Engineer: The target is a DUF2945 domain-containing protein from an Alphaproteobacteria bacterium.

Target sequence: MAKSLHLHAPGTPVSWRWGSATAHGVIESVHTESITITSKGTQVTRHGKPHNPAYLIVQPHHAHKVLKLHSEVSETP

Starting nanobody, numbered sequentially along the chain: QVQLVESGGGLVQAGGSLTLSCVASGRTSSIIIMGWFRQAPGKEREFVAAIIKITGSTNYADSVKGRFTISRDDAKNTVYLQMNSLKPEETAVYYCAAVVPTSSRSPADPYNYWGQGTQVTVSS

Analyst: All structures and outcomes here are computed predictions, and none has been confirmed by experiment.

Engineer: What happens with proline in place of the binder's Ile33, in CDR1, and threonine in place of Ile52, in CDR2?

Analyst: The variant comes out far behind the starting design in the prediction. Ile33 rests on the target's Val26 and Val58, and Ile52 also covers Val26, but the variant has no reliable placement. Losing hydrophobic cover is a plausible cause, as is proline's backbone constraint. The starting design remains our template.

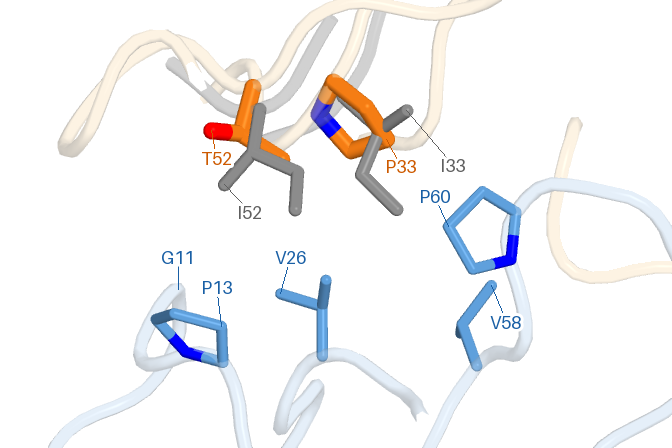
Proline at 33 and threonine at 52, laid onto the earlier pose near target Val26 and Val58, with old side chains gray, new ones orange and target residues blue. Throughout, dashed lines are the polar contacts of just the one model drawn; the text goes by what most predictions agree on, which may be fewer bonds.

Engineer: And serine in place of Asn59, in CDR2?

Analyst: The prediction puts it about level, so the template stays. Asn59 lies against the target's Pro60, in a short helical stretch, while the smaller serine only grazes Pro60 and His61. Binder Pro110 also loses touch with target His64. Asparagine's contact seems to contribute little.

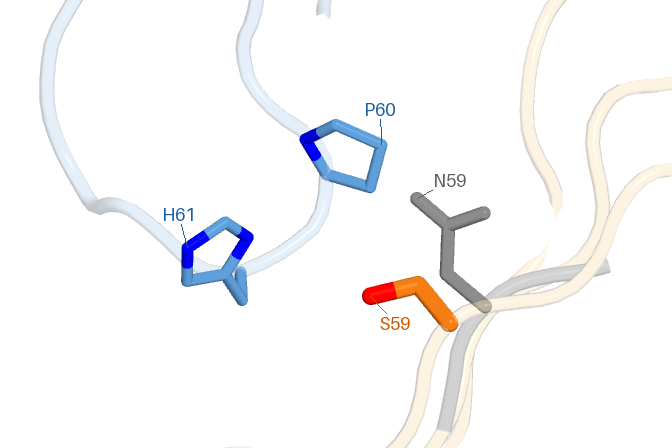
Serine in place of Asn59, beside target Pro60 and His61.

Engineer: What about serine in place of Asp109, in CDR3?

Analyst: It comes out roughly even and is not kept. Both side chains merely brush the target's Ala63, so the charge appears dispensable. Elsewhere, binder Arg105 picks up target Ile37, while binder Pro107 lets go of target Thr38.

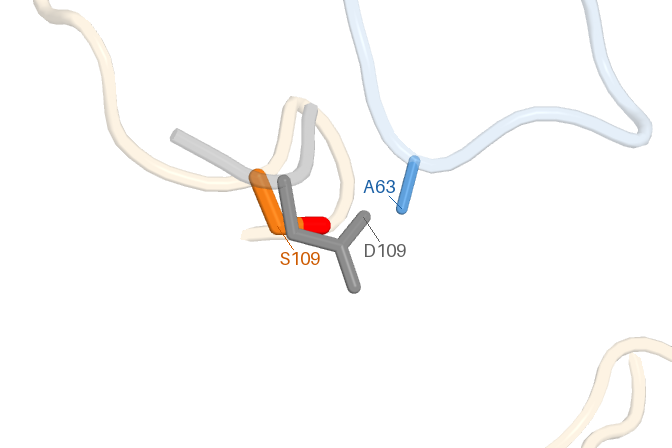
Serine in place of Asp109, near target Ala63.

Engineer: Suppose serine in place of Asn59 comes with alanine in place of Val100, in CDR3?

Analyst: That pair comes out behind, and its position on the target is uncertain. Serine alone makes little difference, which points to the alanine or the combination. Val100 hardly reaches the target's Glu28, so direct contacts don't explain the loss; it may support the loop's shape.

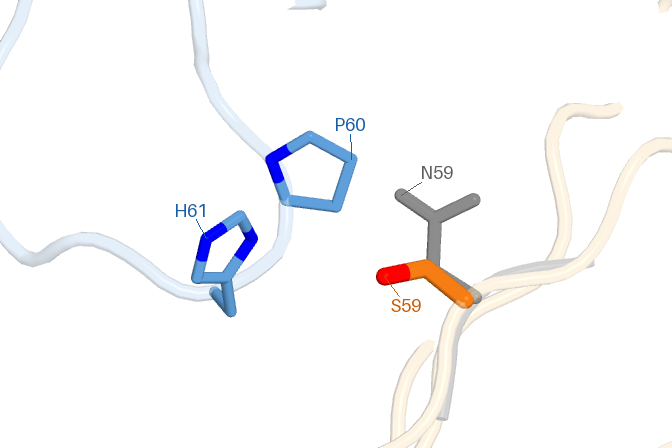
Serine in place of Asn59 in the paired variant, with target Pro60 and His61.

Engineer: How do serine in place of Thr102 and valine in place of Asp109 fare, both in CDR3?

Analyst: They finish about level with the template, which stands. Thr102 skims the target's Glu28 and Lys65, whereas Ser102 hydrogen-bonds to Glu28 through its backbone. Val109 makes no lasting contact, and binder Pro107 loses target Thr38. A new hydrogen bond doesn't guarantee a net gain.

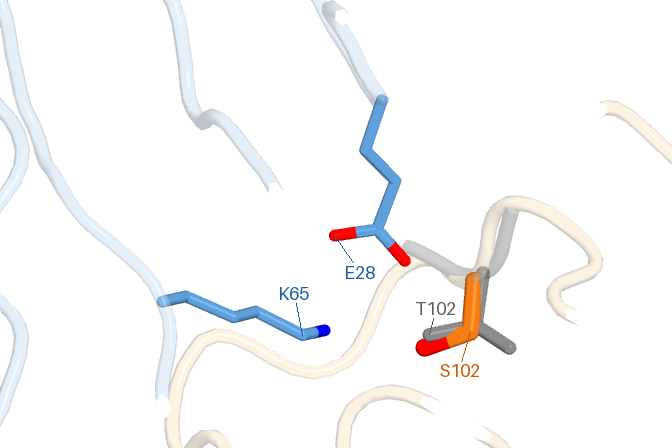
Serine in place of Thr102, near target Glu28 and Lys65.

Engineer: What does lysine in place of Ile54 do, in CDR2?

Analyst: It comes out ahead in the prediction and becomes the template. Lysine keeps isoleucine's contact with the target's Gly11 and adds a hydrogen bond to neighboring Thr12. Its long carbon chain can lie along the surface while offering a polar tip, which probably suits this strand better than a purely hydrophobic group.

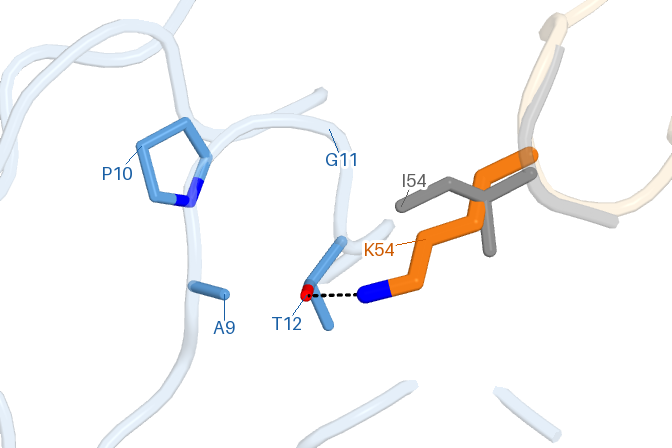
Lysine in place of Ile54, beside target Ala9, Pro10, Gly11 and Thr12.

Engineer: Next, aspartate in place of Ile33, with glycine in place of Ala108 in CDR3?

Analyst: This variant falls far behind, with no dependable binding pose. In the current template, Ile33 touches the target's Val26, Val58 and Pro60, a nonpolar patch where burying a charge should be costly. Ala108 only brushes target Ala63 and His64, but glycine could loosen the loop, so either mutation may be responsible.

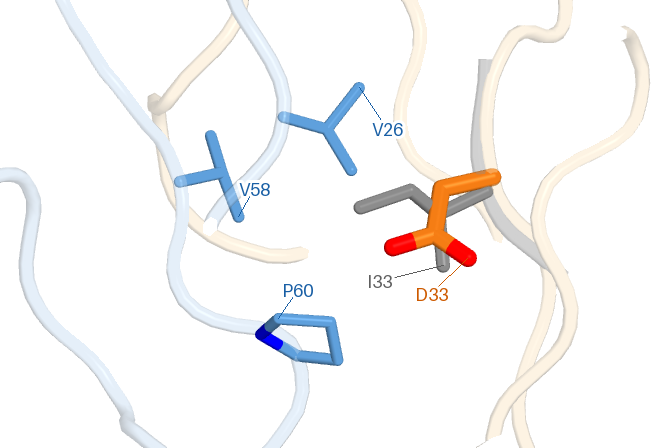
Aspartate in place of Ile33, laid onto the earlier pose by target Val26, Val58 and Pro60.

Engineer: And isoleucine in place of Ala108, with leucine in place of Pro110, also in CDR3?

Analyst: The prediction leaves them far behind. Pro110 nestles among the target's Val58, Ala63, His64 and Lys65, while Ala108 is peripheral. The variant finds no trustworthy pose. Both replacements are hydrophobic but bulkier, so crowding or the loss of proline's rigidity may be at work.

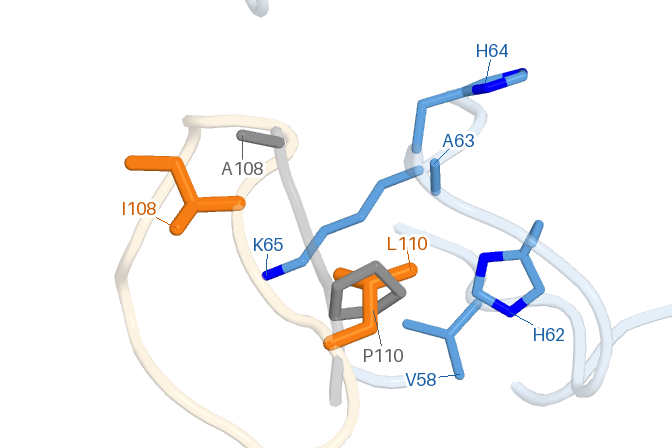
Isoleucine at 108 and leucine at 110, with target Val58 and His62 through Lys65.

Engineer: What about asparagine in place of Thr102 and tyrosine in place of Pro110?

Analyst: They come out far behind too. The template has Thr102's backbone hydrogen-bonded to the target's Glu28 and Pro110 seated against target Val58 and its neighbors, but the variant cannot be placed with confidence. As with leucine, the site may want a compact ring, though neither mutation at 110 appears alone.

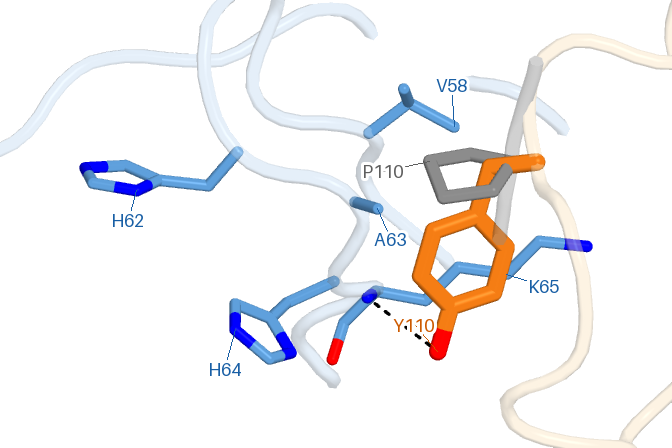
Tyrosine in place of Pro110, with target Val58 and His62 through Lys65.

Engineer: How about glutamine in place of both Ile33 and Ile52?

Analyst: That lands far behind, again without a settled pose. Both isoleucines cover the target's Val26, and polar amides are poor partners for a valine. Every variant replacing Ile33 has fared badly, which suggests a hydrophobic anchor, although each carries a second mutation.

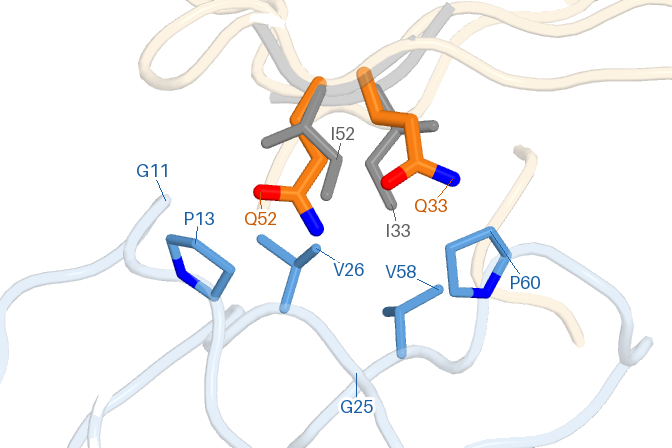
Glutamines at 33 and 52, laid onto the earlier pose near target Val26, Val58 and Pro60.

Engineer: What comes of aspartate in place of Asn59, with alanine in place of Pro107 in CDR3?

Analyst: The variant comes out far ahead, and both mutations enter the template. Asp59 trades contact with the target's Pro60 for packing and a hydrogen bond with His61. Where Pro107 just leans on target Thr38, Ala107 forms backbone-to-backbone hydrogen bonds with Thr38 and Lys65 and fits against Ser39, His64 and Lys65. Binder Arg105 also pairs its backbone with that of Thr38, and binder Tyr111 reaches target Ala63.

Proline lacks a backbone NH, so alanine plausibly lets the loop pair with the target's strands. Aspartate is also a good acceptor for histidine, and the credit can't be divided.

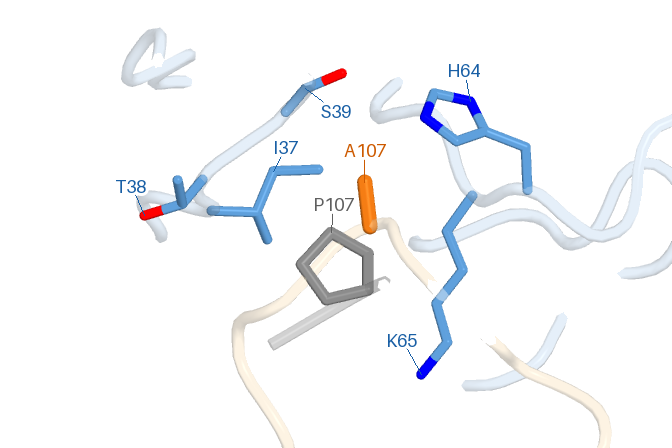
Alanine in place of Pro107, among target Ile37, Thr38, Ser39, His64 and Lys65.

Engineer: And glycine in place of Ser106, with histidine in place of Tyr111, both in CDR3?

Analyst: Far behind is where the prediction puts them, with the docking uncertain. Ser106 only skims the target's Thr38 and Lys65. Tyr111 lies against target Pro60 and Ala63 and hydrogen-bonds to Pro60's backbone. The smaller, more polar histidine may cover that spot poorly, or glycine may slacken the loop.

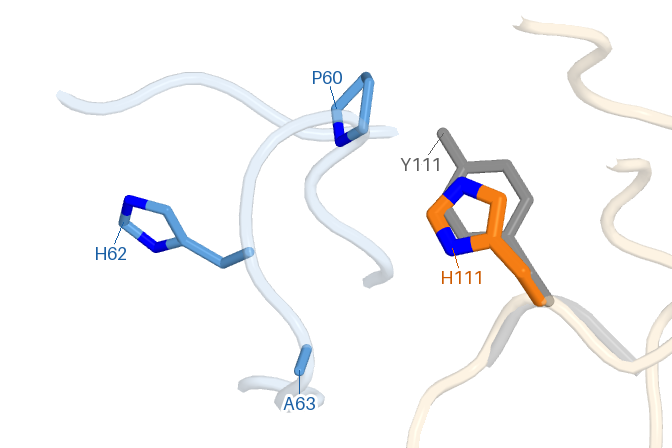
Histidine in place of Tyr111, near target Pro60, His62 and Ala63.

Engineer: What does threonine in place of Ile32 do, in CDR1?

Analyst: It comes out behind. Ile32 sits against the target's Gly11 and Glu28, whereas threonine holds no consistent contact, and the backbone hydrogen bond from binder Thr102 to Glu28 disappears. Threonine is similarly branched but shorter and more polar, so isoleucine's nonpolar reach seems to matter.

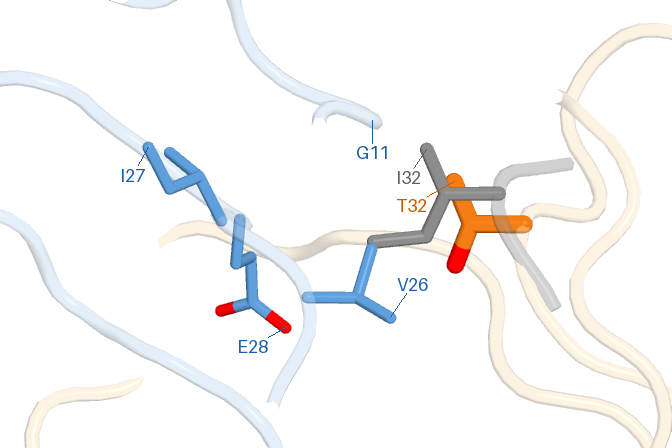
Threonine in place of Ile32, near target Gly11, Val26, Ile27 and Glu28.

Engineer: Then glutamine in place of Asp59 and leucine in place of Ala107?

Analyst: This pair trails the template in the prediction. Gln59 touches the target's Pro60 and gives up the His61 hydrogen bond. Leu107 contacts target Ile37, Ser39 and Lys65 and keeps the backbone bond to Lys65, but neither it nor binder Arg105 pairs with Thr38 any longer. Binder Thr102 loses its bond to target Glu28 as well. Leucine's bulk may push the loop off the strand, though glutamine could share the blame.

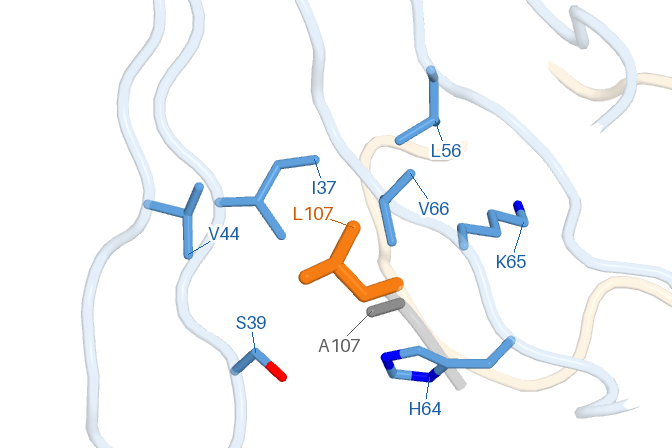
Leucine in place of Ala107, with target Ile37, Ser39, His64 and Lys65.

Engineer: What about phenylalanine in place of Ile32, with lysine in place of Ser106?

Analyst: The variant comes out behind. Phe32 keeps the target's Gly11 and Glu28 and extends to Val26, Ile27 and Val58, while Lys106 stays as marginal as serine. Binder Thr55 gains target Gly11, but binder Lys54 loses both Gly11 and its Thr12 hydrogen bond, and binder Ile33 loses target Pro60. The big ring may make its contacts at its neighbors' expense.

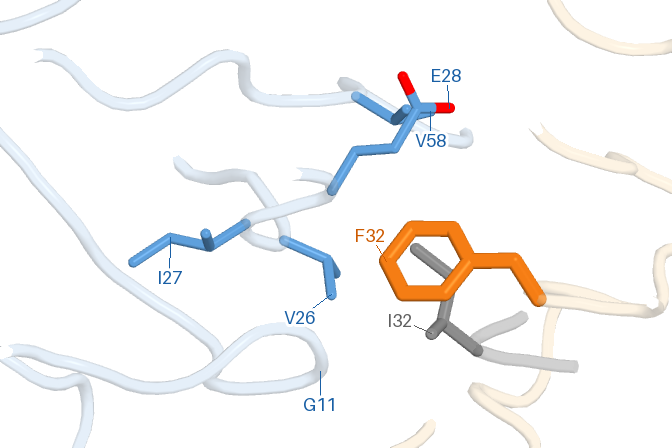
Phenylalanine in place of Ile32, among target Gly11, Val26, Ile27, Glu28 and Val58.

Engineer: And serine in place of Lys54, with glycine in place of Ala107?

Analyst: They drop far behind. Ser54 hydrogen-bonds to the backbone of the target's Gly11, but lacks lysine's packing there and its bond to Thr12. Gly107 only grazes target Thr38 and Ala63, with alanine's backbone pairing gone. Binder Arg105 loses its Thr38 bond, and binder Ile33 leaves target Pro60. Glycine does have an NH, so that group alone seems insufficient; alanine's methyl may help hold the loop in place.

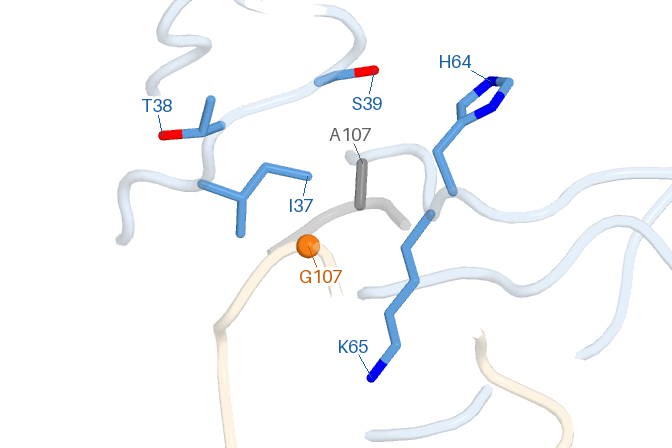
Glycine in place of Ala107, with target Ile37, Thr38, Ser39, His64 and Lys65.

Engineer: How do histidine in place of Ile32 and glycine in place of Ser104, in CDR3, compare?

Analyst: They come out far behind in the prediction. His32 keeps the target's Gly11 but swaps Glu28 for Pro10. Position 104 scarcely meets target Leu56 and Lys65 either way. These modest changes don't fully explain so large a loss; a poorer fit at 32 and a floppier loop are both possible.

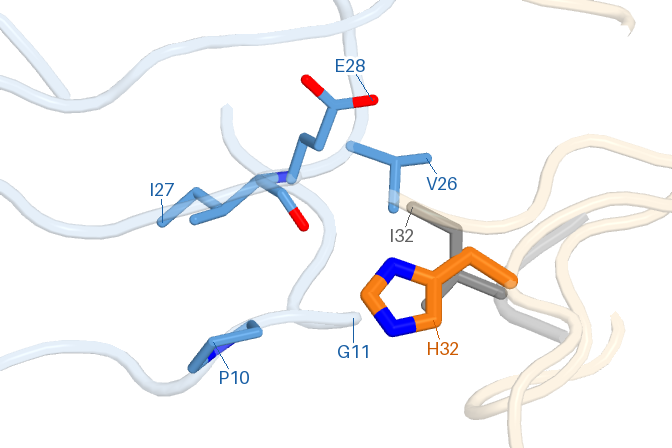
Histidine in place of Ile32, near target Pro10, Gly11, Val26, Ile27 and Glu28.

Engineer: What about serine in place of Thr102, with phenylalanine in place of Tyr111?

Analyst: This variant comes out ahead, and both mutations are kept. Ser102 retains the backbone hydrogen bond to the target's Glu28. Phe111 stays against target Pro60, giving up tyrosine's hydrogen bond and its Ala63 contact, while binder Ala107 gains a backbone hydrogen bond to target His64. The ring appears to matter more than the hydroxyl, and the loop may settle more closely, but neither mutation is isolated.

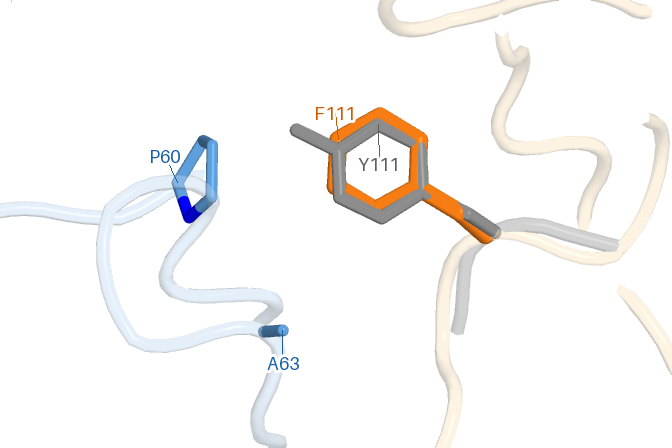
Phenylalanine in place of Tyr111, beside target Pro60 and Ala63.

Engineer: Which design is best overall?

Analyst: That last variant, which carries Lys54, Asp59, Ser102, Ala107 and Phe111. It comes out far ahead of the start, with a confidently predicted interface.

Its sequence is: QVQLVESGGGLVQAGGSLTLSCVASGRTSSIIIMGWFRQAPGKEREFVAAIIKKTGSTDYADSVKGRFTISRDDAKNTVYLQMNSLKPEETAVYYCAAVVPSSSRSAADPFNYWGQGTQVTVSS

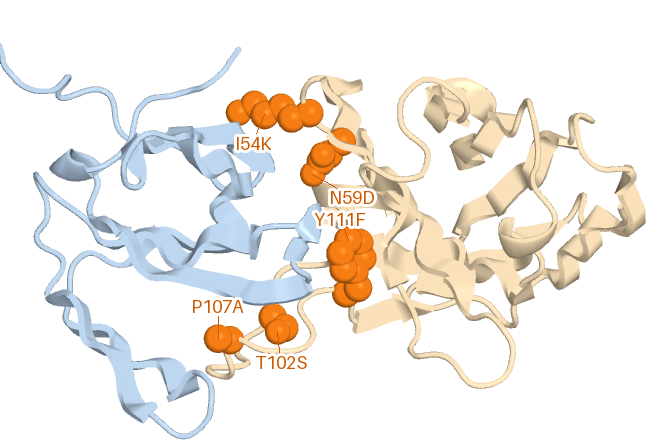
The final complex, with the target pale blue, the binder pale orange and side chains that differ from the start as orange spheres.

Engineer: So what does this target want from a binder?

Analyst: The predictions favor hydrophobic cover for the target's Val26 and Val58, supplied by binder Ile33, Ile52 and Val99, with a compact proline at 110. Binder position 32 does best with isoleucine, against target Gly11 and Glu28. Around target Pro60, the binder's framework Phe47 and a phenylalanine at 111 provide aromatic contact.

Polar contacts favor a long donor such as lysine at 54 for target Thr12, and aspartate at 59 for target His61. In CDR3, alanine at 107 accompanies close backbone pairing with target Thr38 and Lys65, supported by binder Arg105. Position 102 accepts serine or threonine, and 109 looks tolerant.

The predictions argue against polar replacements for the isoleucines, extra bulk at 32, 107 or 110, trimming Val100, and new glycines in CDR3. Most of those warnings come from paired mutations, so they are less certain for any single position.